# A two-helix minibinder against an arthropod DDE Tnp4 domain

The surface this binder covers, on a DDE Tnp4 domain-containing protein from Arthropoda, is a stretch of mostly hydrophobic loops flanked by helices bearing charged side chains. The binder lays two helices across it. Every structure and every shift in binding described here comes from computation, not from measurement.

Target sequence: MQKIKQIRNEFFINTSFPGVVGCIDCTHIAIVPPNNQNAEIPEYIYVNRKGYHSLNVQLICDSKLYILSVNAKFPGSTADSHIWNSTTDIKNILEELYRREYKGIYLLGDSGYALRPWLLTPYSETTTNEEEKYNKMQMSTRSIIERCNGVLKARFS

Starting binder: QRFKELNLSGLDKKDVEYFREMMEMYEIVLKALRKKGASPEEIEEMYKEFQEQLEEFVEFLKKKRKKR

Predicted complex (target, then binder):
Amino acid sequence: MQKIKQIRNEFFINTSFPGVVGCIDCTHIAIVPPNNQNAEIPEYIYVNRKGYHSLNVQLICDSKLYILSVNAKFPGSTADSHIWNSTTDIKNILEELYRREYKGIYLLGDSGYALRPWLLTPYSETTTNEEEKYNKMQMSTRSIIERCNGVLKARFS
Amino acid sequence: QRFKELNLSGLDKKDVEYFREMMEMYEIVLKALRKKGASPEEIEEMYKEFQEQLEEFVEFLKKKRKKR
Repeated sequence: MQKIKQIRNEFFINTSFPGVVGCIDCTHIAIVPPNNQNAEIPEYIYVNRKGYHSLNVQLICDSKLYILSVNAKFPGSTADSHIWNSTTDIKNILEELYRREYKGIYLLGDSGYALRPWLLTPYSETTTNEEEKYNKMQMSTRSIIERCNGVLKARFS
Repeated sequence: QRFKELNLSGLDKKDVEYFREMMEMYEIVLKALRKKGASPEEIEEMYKEFQEQLEEFVEFLKKKRKKR
């Protein structure tokens, strides 16, 4: 709880987006196709929409580029929403905090996630200056996760 | 308009600007949640939570000032 409030305050200082405790994204890490002779899981589940073999890796990071969570257990055919729905540790913490009394803390994700009080997403289309400002702040704040993705991918290259 | 006024005495100009920026962004977040289907009850609860977070932020800024 004390750590969560610190992360939230640091996000605001760094990005002007209040209430944020992390940015979430999924990224594909290319792999050598697995040899499935003894595996229960077929090779084709690792093939993503772009036609190459990958893992679909969920990453959550804070405003200082620290990785709060990584889940690299899903094959490249797996949808981002499925990985998030199967997430237990950080998702359960955020849902419980929301239920109790710590409303107004959330992750930021792209439009591929379902909107929840604990996971905010950008507008798909904007019609007012306020909506444009919201989407700009979403994009600016989420640039943090793009940098974390780059660090992660450099480690696997 | 919906946030209660807070005592900002003792804060410098930059700290008051941080506070106002935080308030403005909370209003923008609340409008986004409302447009995406949050109920009036959820919005009122979020105002209460954001009010508490604004109060905590003022105390954080005052504490940072004392350490100088």

Each trial alters the parent, meaning the best design so far, and is compared with it. Changes are always to the binder, and the residues it touches are the target's.

## The target loops around K103 and Y123

Q: In helix 2, E45 forms a salt bridge with target K103, and F50 rests on G104 and Y106. What happens with E45F and F50L?

A: Predicted binding is far weaker, and the parent stays. The model finds no reliable placement for the binder. Losing a charge pair and an aromatic contact together may be responsible, but their shares cannot be separated.

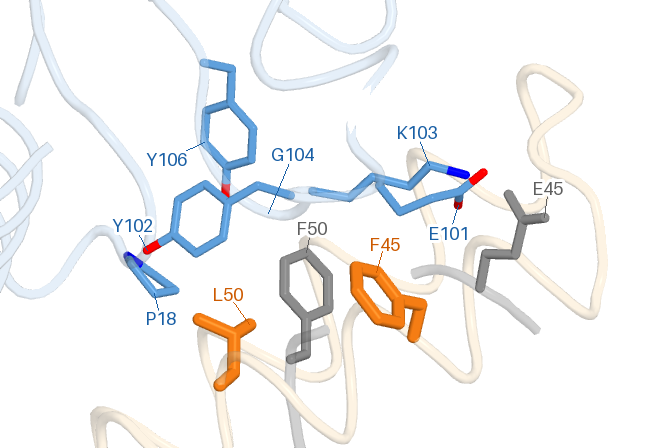
E45F and F50L near target K103, G104 and Y106, with old side chains gray, new ones orange and target residues blue. Here and below, any dashes link polar atoms that lie close in one sampled model; a bond that most other predictions lack is treated as absent in the text.

Q: In helix 1, the small A32 lies against target Y123 and Y134. What does A32R do?

A: Predicted affinity is much higher, and this design becomes the parent. Arginine keeps both tyrosine contacts, reaches L115, and hydrogen-bonds to T121 and to the backbone of T121 and P122. Its long stem probably fills space that alanine leaves empty, while its tip satisfies the loop's exposed oxygens. Binder L33 also settles onto target P117 and L120.

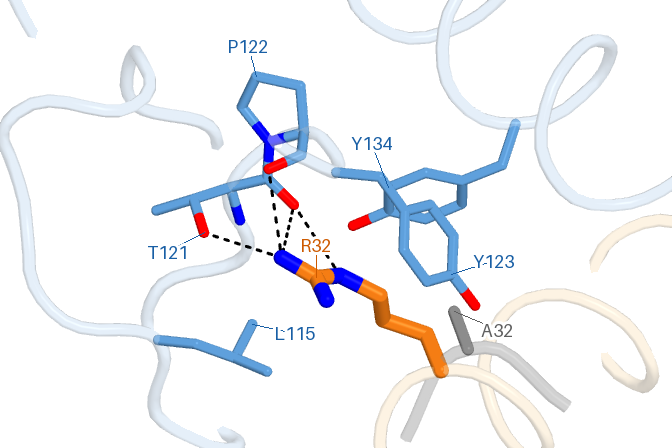
A32R with target L115, T121, P122, Y123 and Y134.

Q: One turn along, K35 pairs with target E131. How does K35R compare?

A: Predicted binding is about the same, so K35 stays. Arginine keeps the salt bridge and adds contact with Y123, suggesting that either positive side chain serves here.

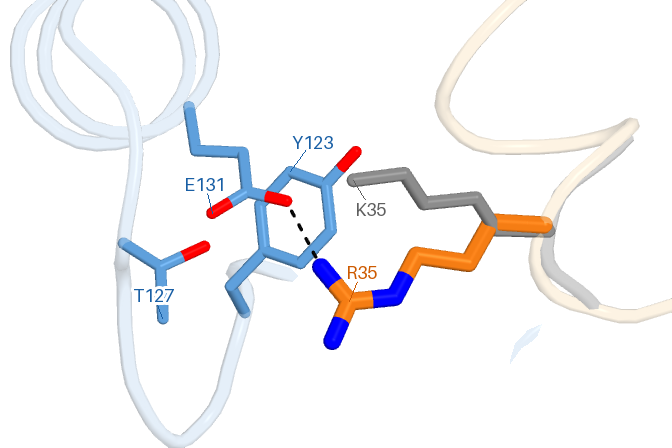
K35R with target Y123, T127 and E131.

## The hydrophobic face of helix 1

Q: Binder I28 touches target K133 and Y134, while L33 sits on P117 and L120. What follows from I28L and L33F?

A: The design is expected to be a stronger binder, and both changes carry forward. L28 adds contact with E130, and F33 spreads over L115, R116, P117 and L120. Binder K31 also gains a hydrogen bond to target T128. A broad ring plausibly suits this loop, though either change could supply the gain.

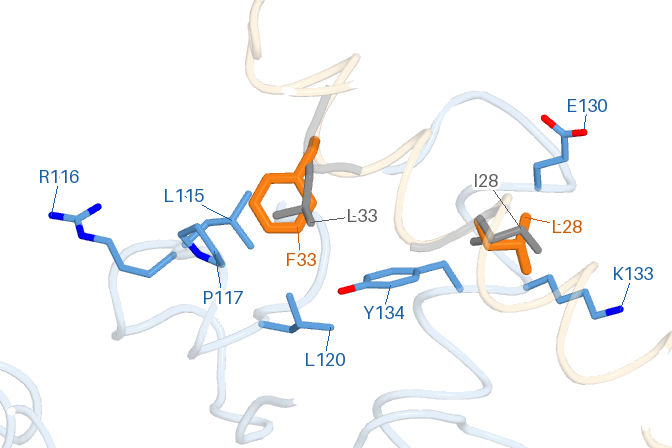
L33F and I28L with target L115, R116, P117, L120, E130, K133 and Y134.

Q: Binder V29 nestles against target F17 and L120. What about V29L?

A: Predicted affinity is much lower, so valine remains. Leucine keeps L120 but trades F17 for Y134, and binder L28 and K31 lose contacts. The longer side chain probably fits poorly and nudges the helix.

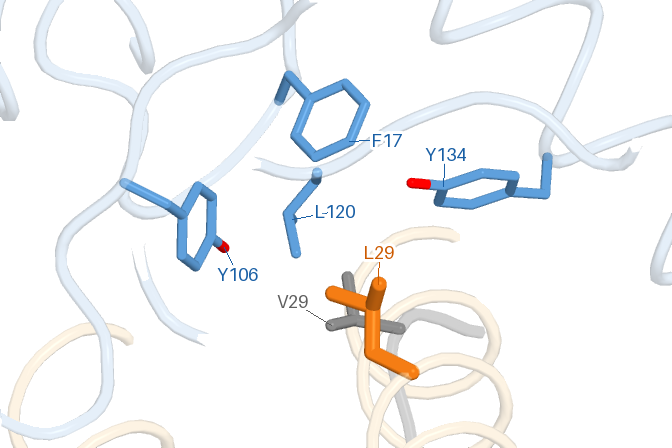
V29L with target F17, Y106, L120 and Y134.

Q: Binder E21 grazes target F12 and S16, V29 meets F17 and L120, K35 meets Y123 and E131, and E49 touches K103. How do E21L, V29F, K35Y and E49A fare?

A: By the model, this design is far less likely to bind, and it is dropped. No dependable pose emerges. Crowding at position 29 would agree with the leucine result, but the E131 charge pair is also removed.

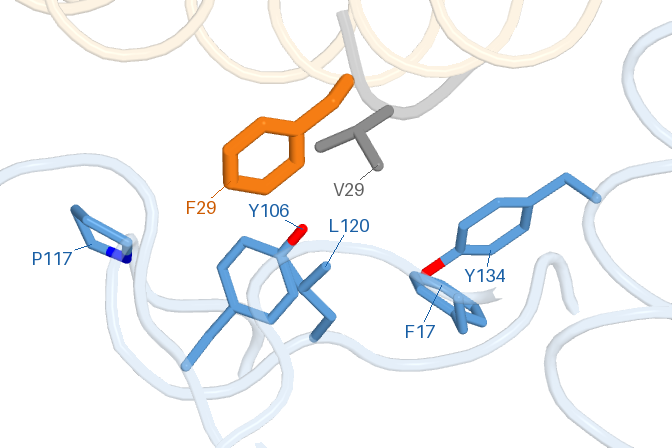
V29F with target F17, Y106, P117, L120 and Y134.

Q: Binder M25 lies among target F17, P18, Y134 and M137. E21 skims F12 and S16, E45 pairs with K103, and E56 pairs with K5 and R8. What comes of E21D, M25F, E45L and E56V?

A: The parent holds, as predicted binding is much weaker. F25 keeps methionine's partners, but the binder shifts. D21 has no lasting contact, L45 merely leans on K103, and V56 brushes N9. The lost salt bridges or the rigid ring could each contribute.

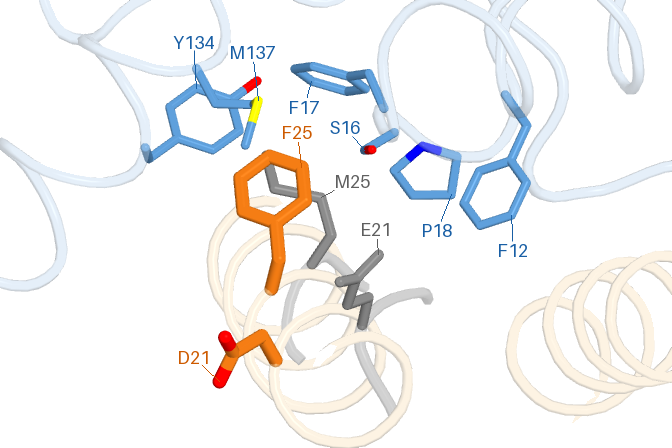
M25F and E21D with target F12, S16, F17, P18, Y134 and M137.

## The target's L115–Y123 loop and the charged rim

Q: Binder R32 bonds to the target's T121–Y123 stretch, K36 touches L115, E49 touches K103, and E56 pairs with K5 and R8. What is the effect of R32K, K36A, E49D and E56I?

A: Predicted affinity is far lower, and none is kept. K32 still packs into the site, but of arginine's hydrogen bonds it retains only the one to the T121 backbone. A36 hardly reaches L115, D49 bonds to the K103 backbone, and I56 has no steady partner. The thinner bonding network and missing salt bridges probably outweigh the new bonds.

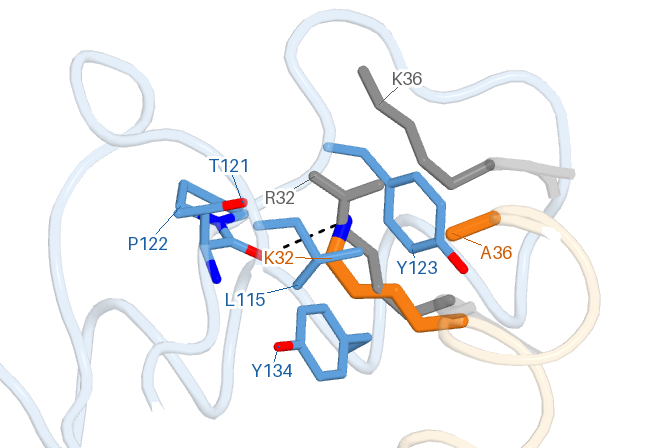
R32K and K36A with target L115, T121, P122, Y123 and Y134.

Q: Binder L28 meets target E130, K133 and Y134, and K31 bonds to T128 and E130. F33 covers L115, R116, P117 and L120, while F57 touches F12. Where do L28Q, K31P, F33N and F57L lead?

A: They give what is expected to be a much weaker binder, so the parent stands. The pose moves: Q28 bonds to Y123 and T128, N33 bonds to the R116 and L119 backbone, and L57 meets R8, N9, F12 and P18. P31 makes no stable contact. Proline may distort the helix, and the new polar bonds may not repay the lost hydrophobic packing.

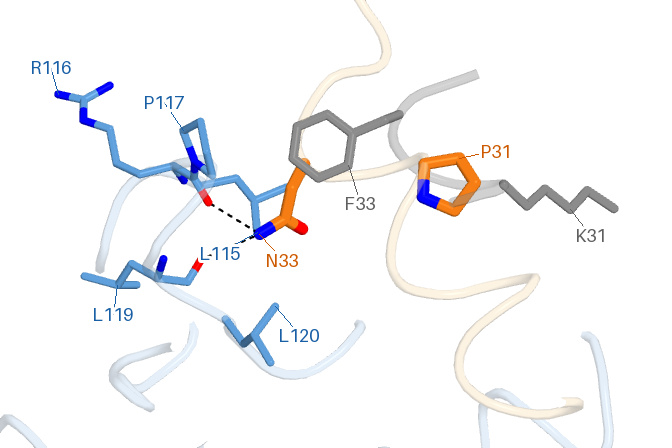
F33N and K31P, with the old binder laid onto the new pose, near target L115, R116, P117, L119 and L120.

Q: Binder Y18 rests on target F12, R32 bonds to T121–Y123, Q53 bonds to R8 and K103, and E56 pairs with K5 and R8. What happens with Y18D, R32G, Q53H and E56D?

A: The design is much less likely to bind, by the model, and is set aside. It has no convincing pose. Glycine removes the side chain that earlier gave a large predicted gain, making it a likely contributor among the four.

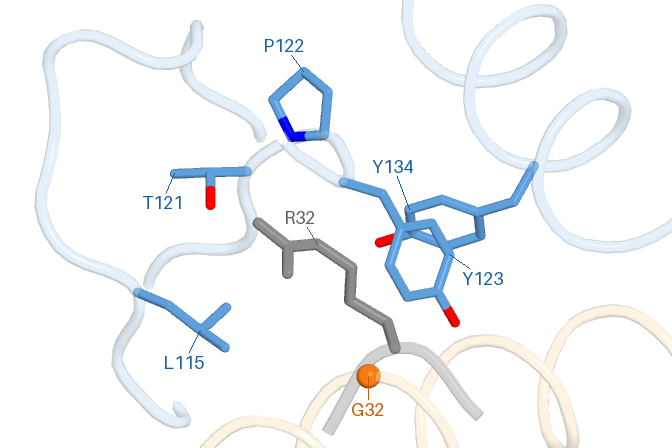
R32G with target L115, T121, P122, Y123 and Y134.

Q: Binder L28 lies on target E130, K133 and Y134, K31 bonds to T128 and E130, K35 pairs with E131, and E45 pairs with K103. How do L28M, K31R, K35M and E45K compare?

A: Predicted binding is weaker, leaving the parent in place. M28 keeps the same partners, and R31 holds E130 but loses T128. M35 gives up the salt bridge, while K45 puts a positive charge beside K103. Poorer charge matching is a plausible cause.

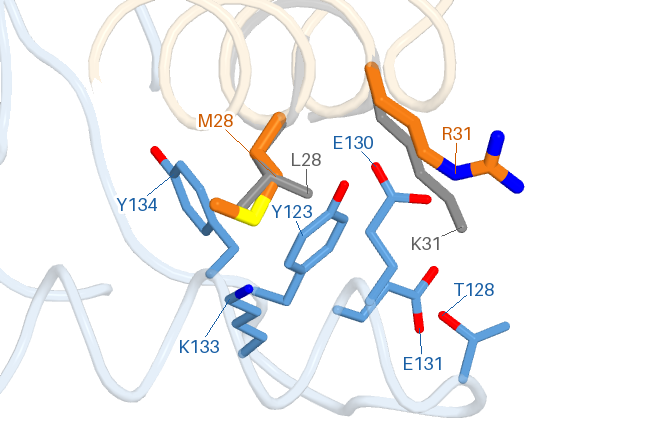
L28M and K31R with target Y123, T128, E130, E131, K133 and Y134.

## Contacts across both helices

Q: Binder F50 sits on target G104 and Y106. What does F50K do by itself?

A: Predicted affinity falls a long way, and the change is not kept. Lysine leaves Y106, touches P18 and bonds to the G104 backbone. On the other helix, binder K31 and R32 lose contacts, so in this setting the swap seems to disturb how the whole binder sits.

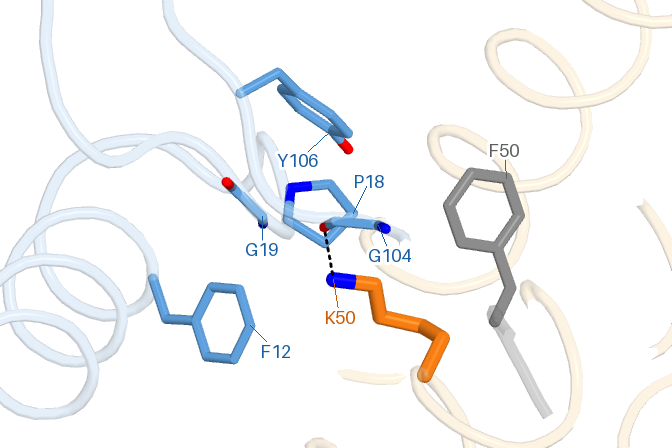
F50K with target F12, P18, G19, G104 and Y106.

Q: Binder Y18 touches target F12, F33 covers the loop around P117, and E45 and E56 hold their salt bridges to K103, K5 and R8. What results from Y18D, F33N, E45K and E56Y?

A: The parent survives, with predicted binding far weaker for the variant. The binder shifts, D18 loses steady contact, and N33 keeps only L120. K45 finds a new salt bridge with E101, and Y56 lies on N9 and I13. These apparently cannot replace the lost ring contacts and charge pairs.

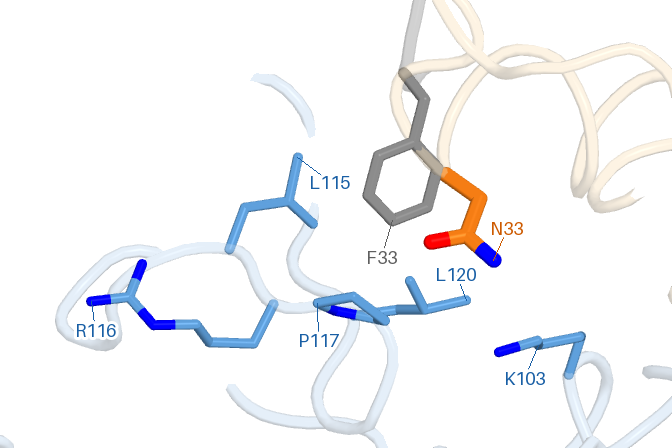
F33N with target K103, L115, R116, P117 and L120.

Q: Binder Y18 and M22 both touch target F12, with M22 also on P18. E21 skims F12 and S16, and F33 spans the P117 loop. What about Y18M, E21W, M22I and F33I?

A: This is expected to be a far weaker binder, and the parent is unchanged. M18 and I22 keep the old partners, while W21 reaches K133 and M137 and bonds to the S16 backbone. I33 loses L115 and R116. Hydrophobic character alone may not suffice at position 33, although that change is not isolated.

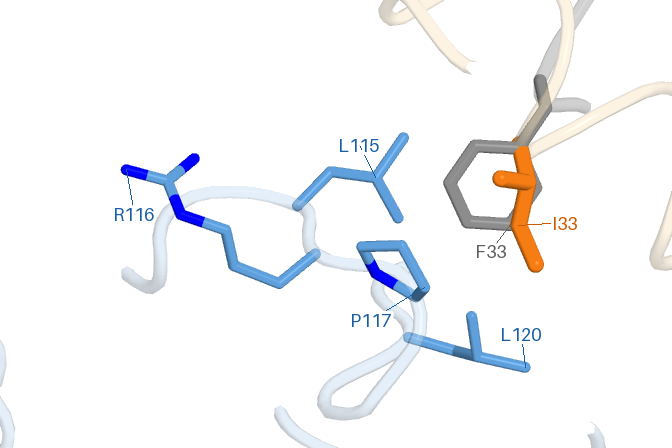
F33I with target L115, R116, P117 and L120.

Q: Binder V29 contacts target F17 and L120, and F50 contacts G104 and Y106. How do V29Y and F50L fare?

A: Predicted affinity is much lower, so neither carries forward. Y29 keeps L120, leaves F17 for G104 and Y106, and bonds to the P117 backbone. L50 retains only G104. Binder L28 and K31 lose contacts as they do with V29L, again suggesting too much bulk at position 29.

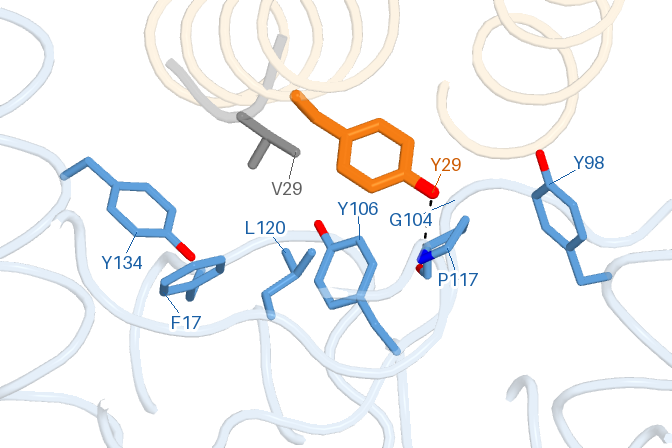
V29Y with target F17, Y98, G104, Y106, P117, L120 and Y134.

Q: Binder R2, in a loop, has no steady target contact, and E21 grazes F12 and S16. K31 bonds to T128 and E130, and F50 rests on G104 and Y106. What is the effect of R2S, E21T, K31L and F50K?

A: Predicted binding is stronger, and this design becomes the parent. S2 stays off the interface, T21 packs on F12, L31 lies against E130, and K50 only brushes G104 and Y106. The contacts do not explain the gain well. F50K alone is strongly unfavorable in the predictions, so its accompanying changes appear to alter or offset its effect.

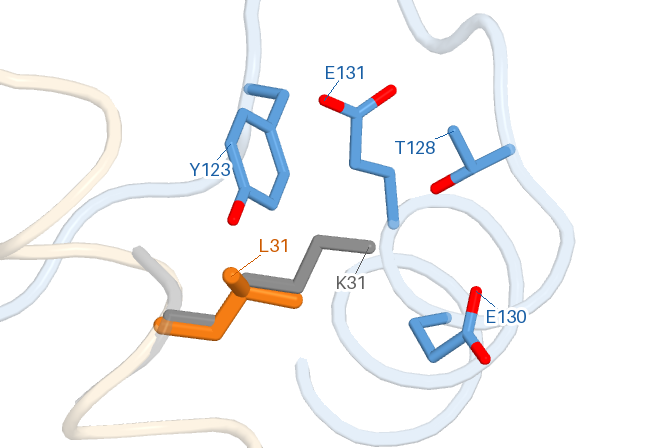
K31L with target Y123, T128, E130 and E131.

## The whole interface

The best design carries R2S, E21T, I28L, K31L, A32R, L33F and F50K. Its predicted affinity is far higher than that of the starting binder, and its interface is modelled with confidence.

Final binder: QSFKELNLSGLDKKDVEYFRTMMEMYELVLLRFRKKGASPEEIEEMYKEKQEQLEEFVEFLKKKRKKR

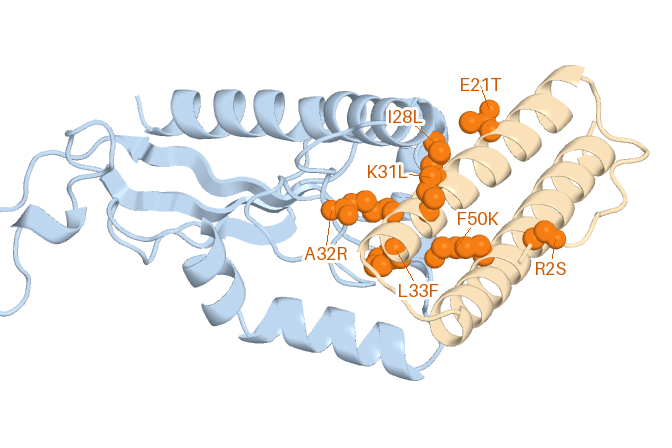
The final complex, with the target pale blue, the binder pale orange and side chains that differ from the start as orange spheres.

What does this target want? The predictions most clearly favor arginine at binder position 32, packed against target L115, Y123 and Y134 and hydrogen-bonded to T121 and P122. Beside it they favor a compact valine at 29, against target F17 and L120. As a pair, leucine at 28 and phenylalanine at 33 add to the packing. Binder Y18, M22, M25, Y26 and F57 cover the hydrophobic patch around target F12, F17 and P18, though none is tested alone.

At the rim, the favored designs keep a positive side chain at 35 for target E131, and glutamates at 45 for K103 and at 56 for K5 and R8. Position 31 can do without its salt bridge, and the effect of lysine at 50 depends on the other changes. The predictions argue against extra bulk at 29 and, less directly, against smaller residues at 32 or 33, proline within helix 1, and removing or reversing the charges at 35, 45 and 56.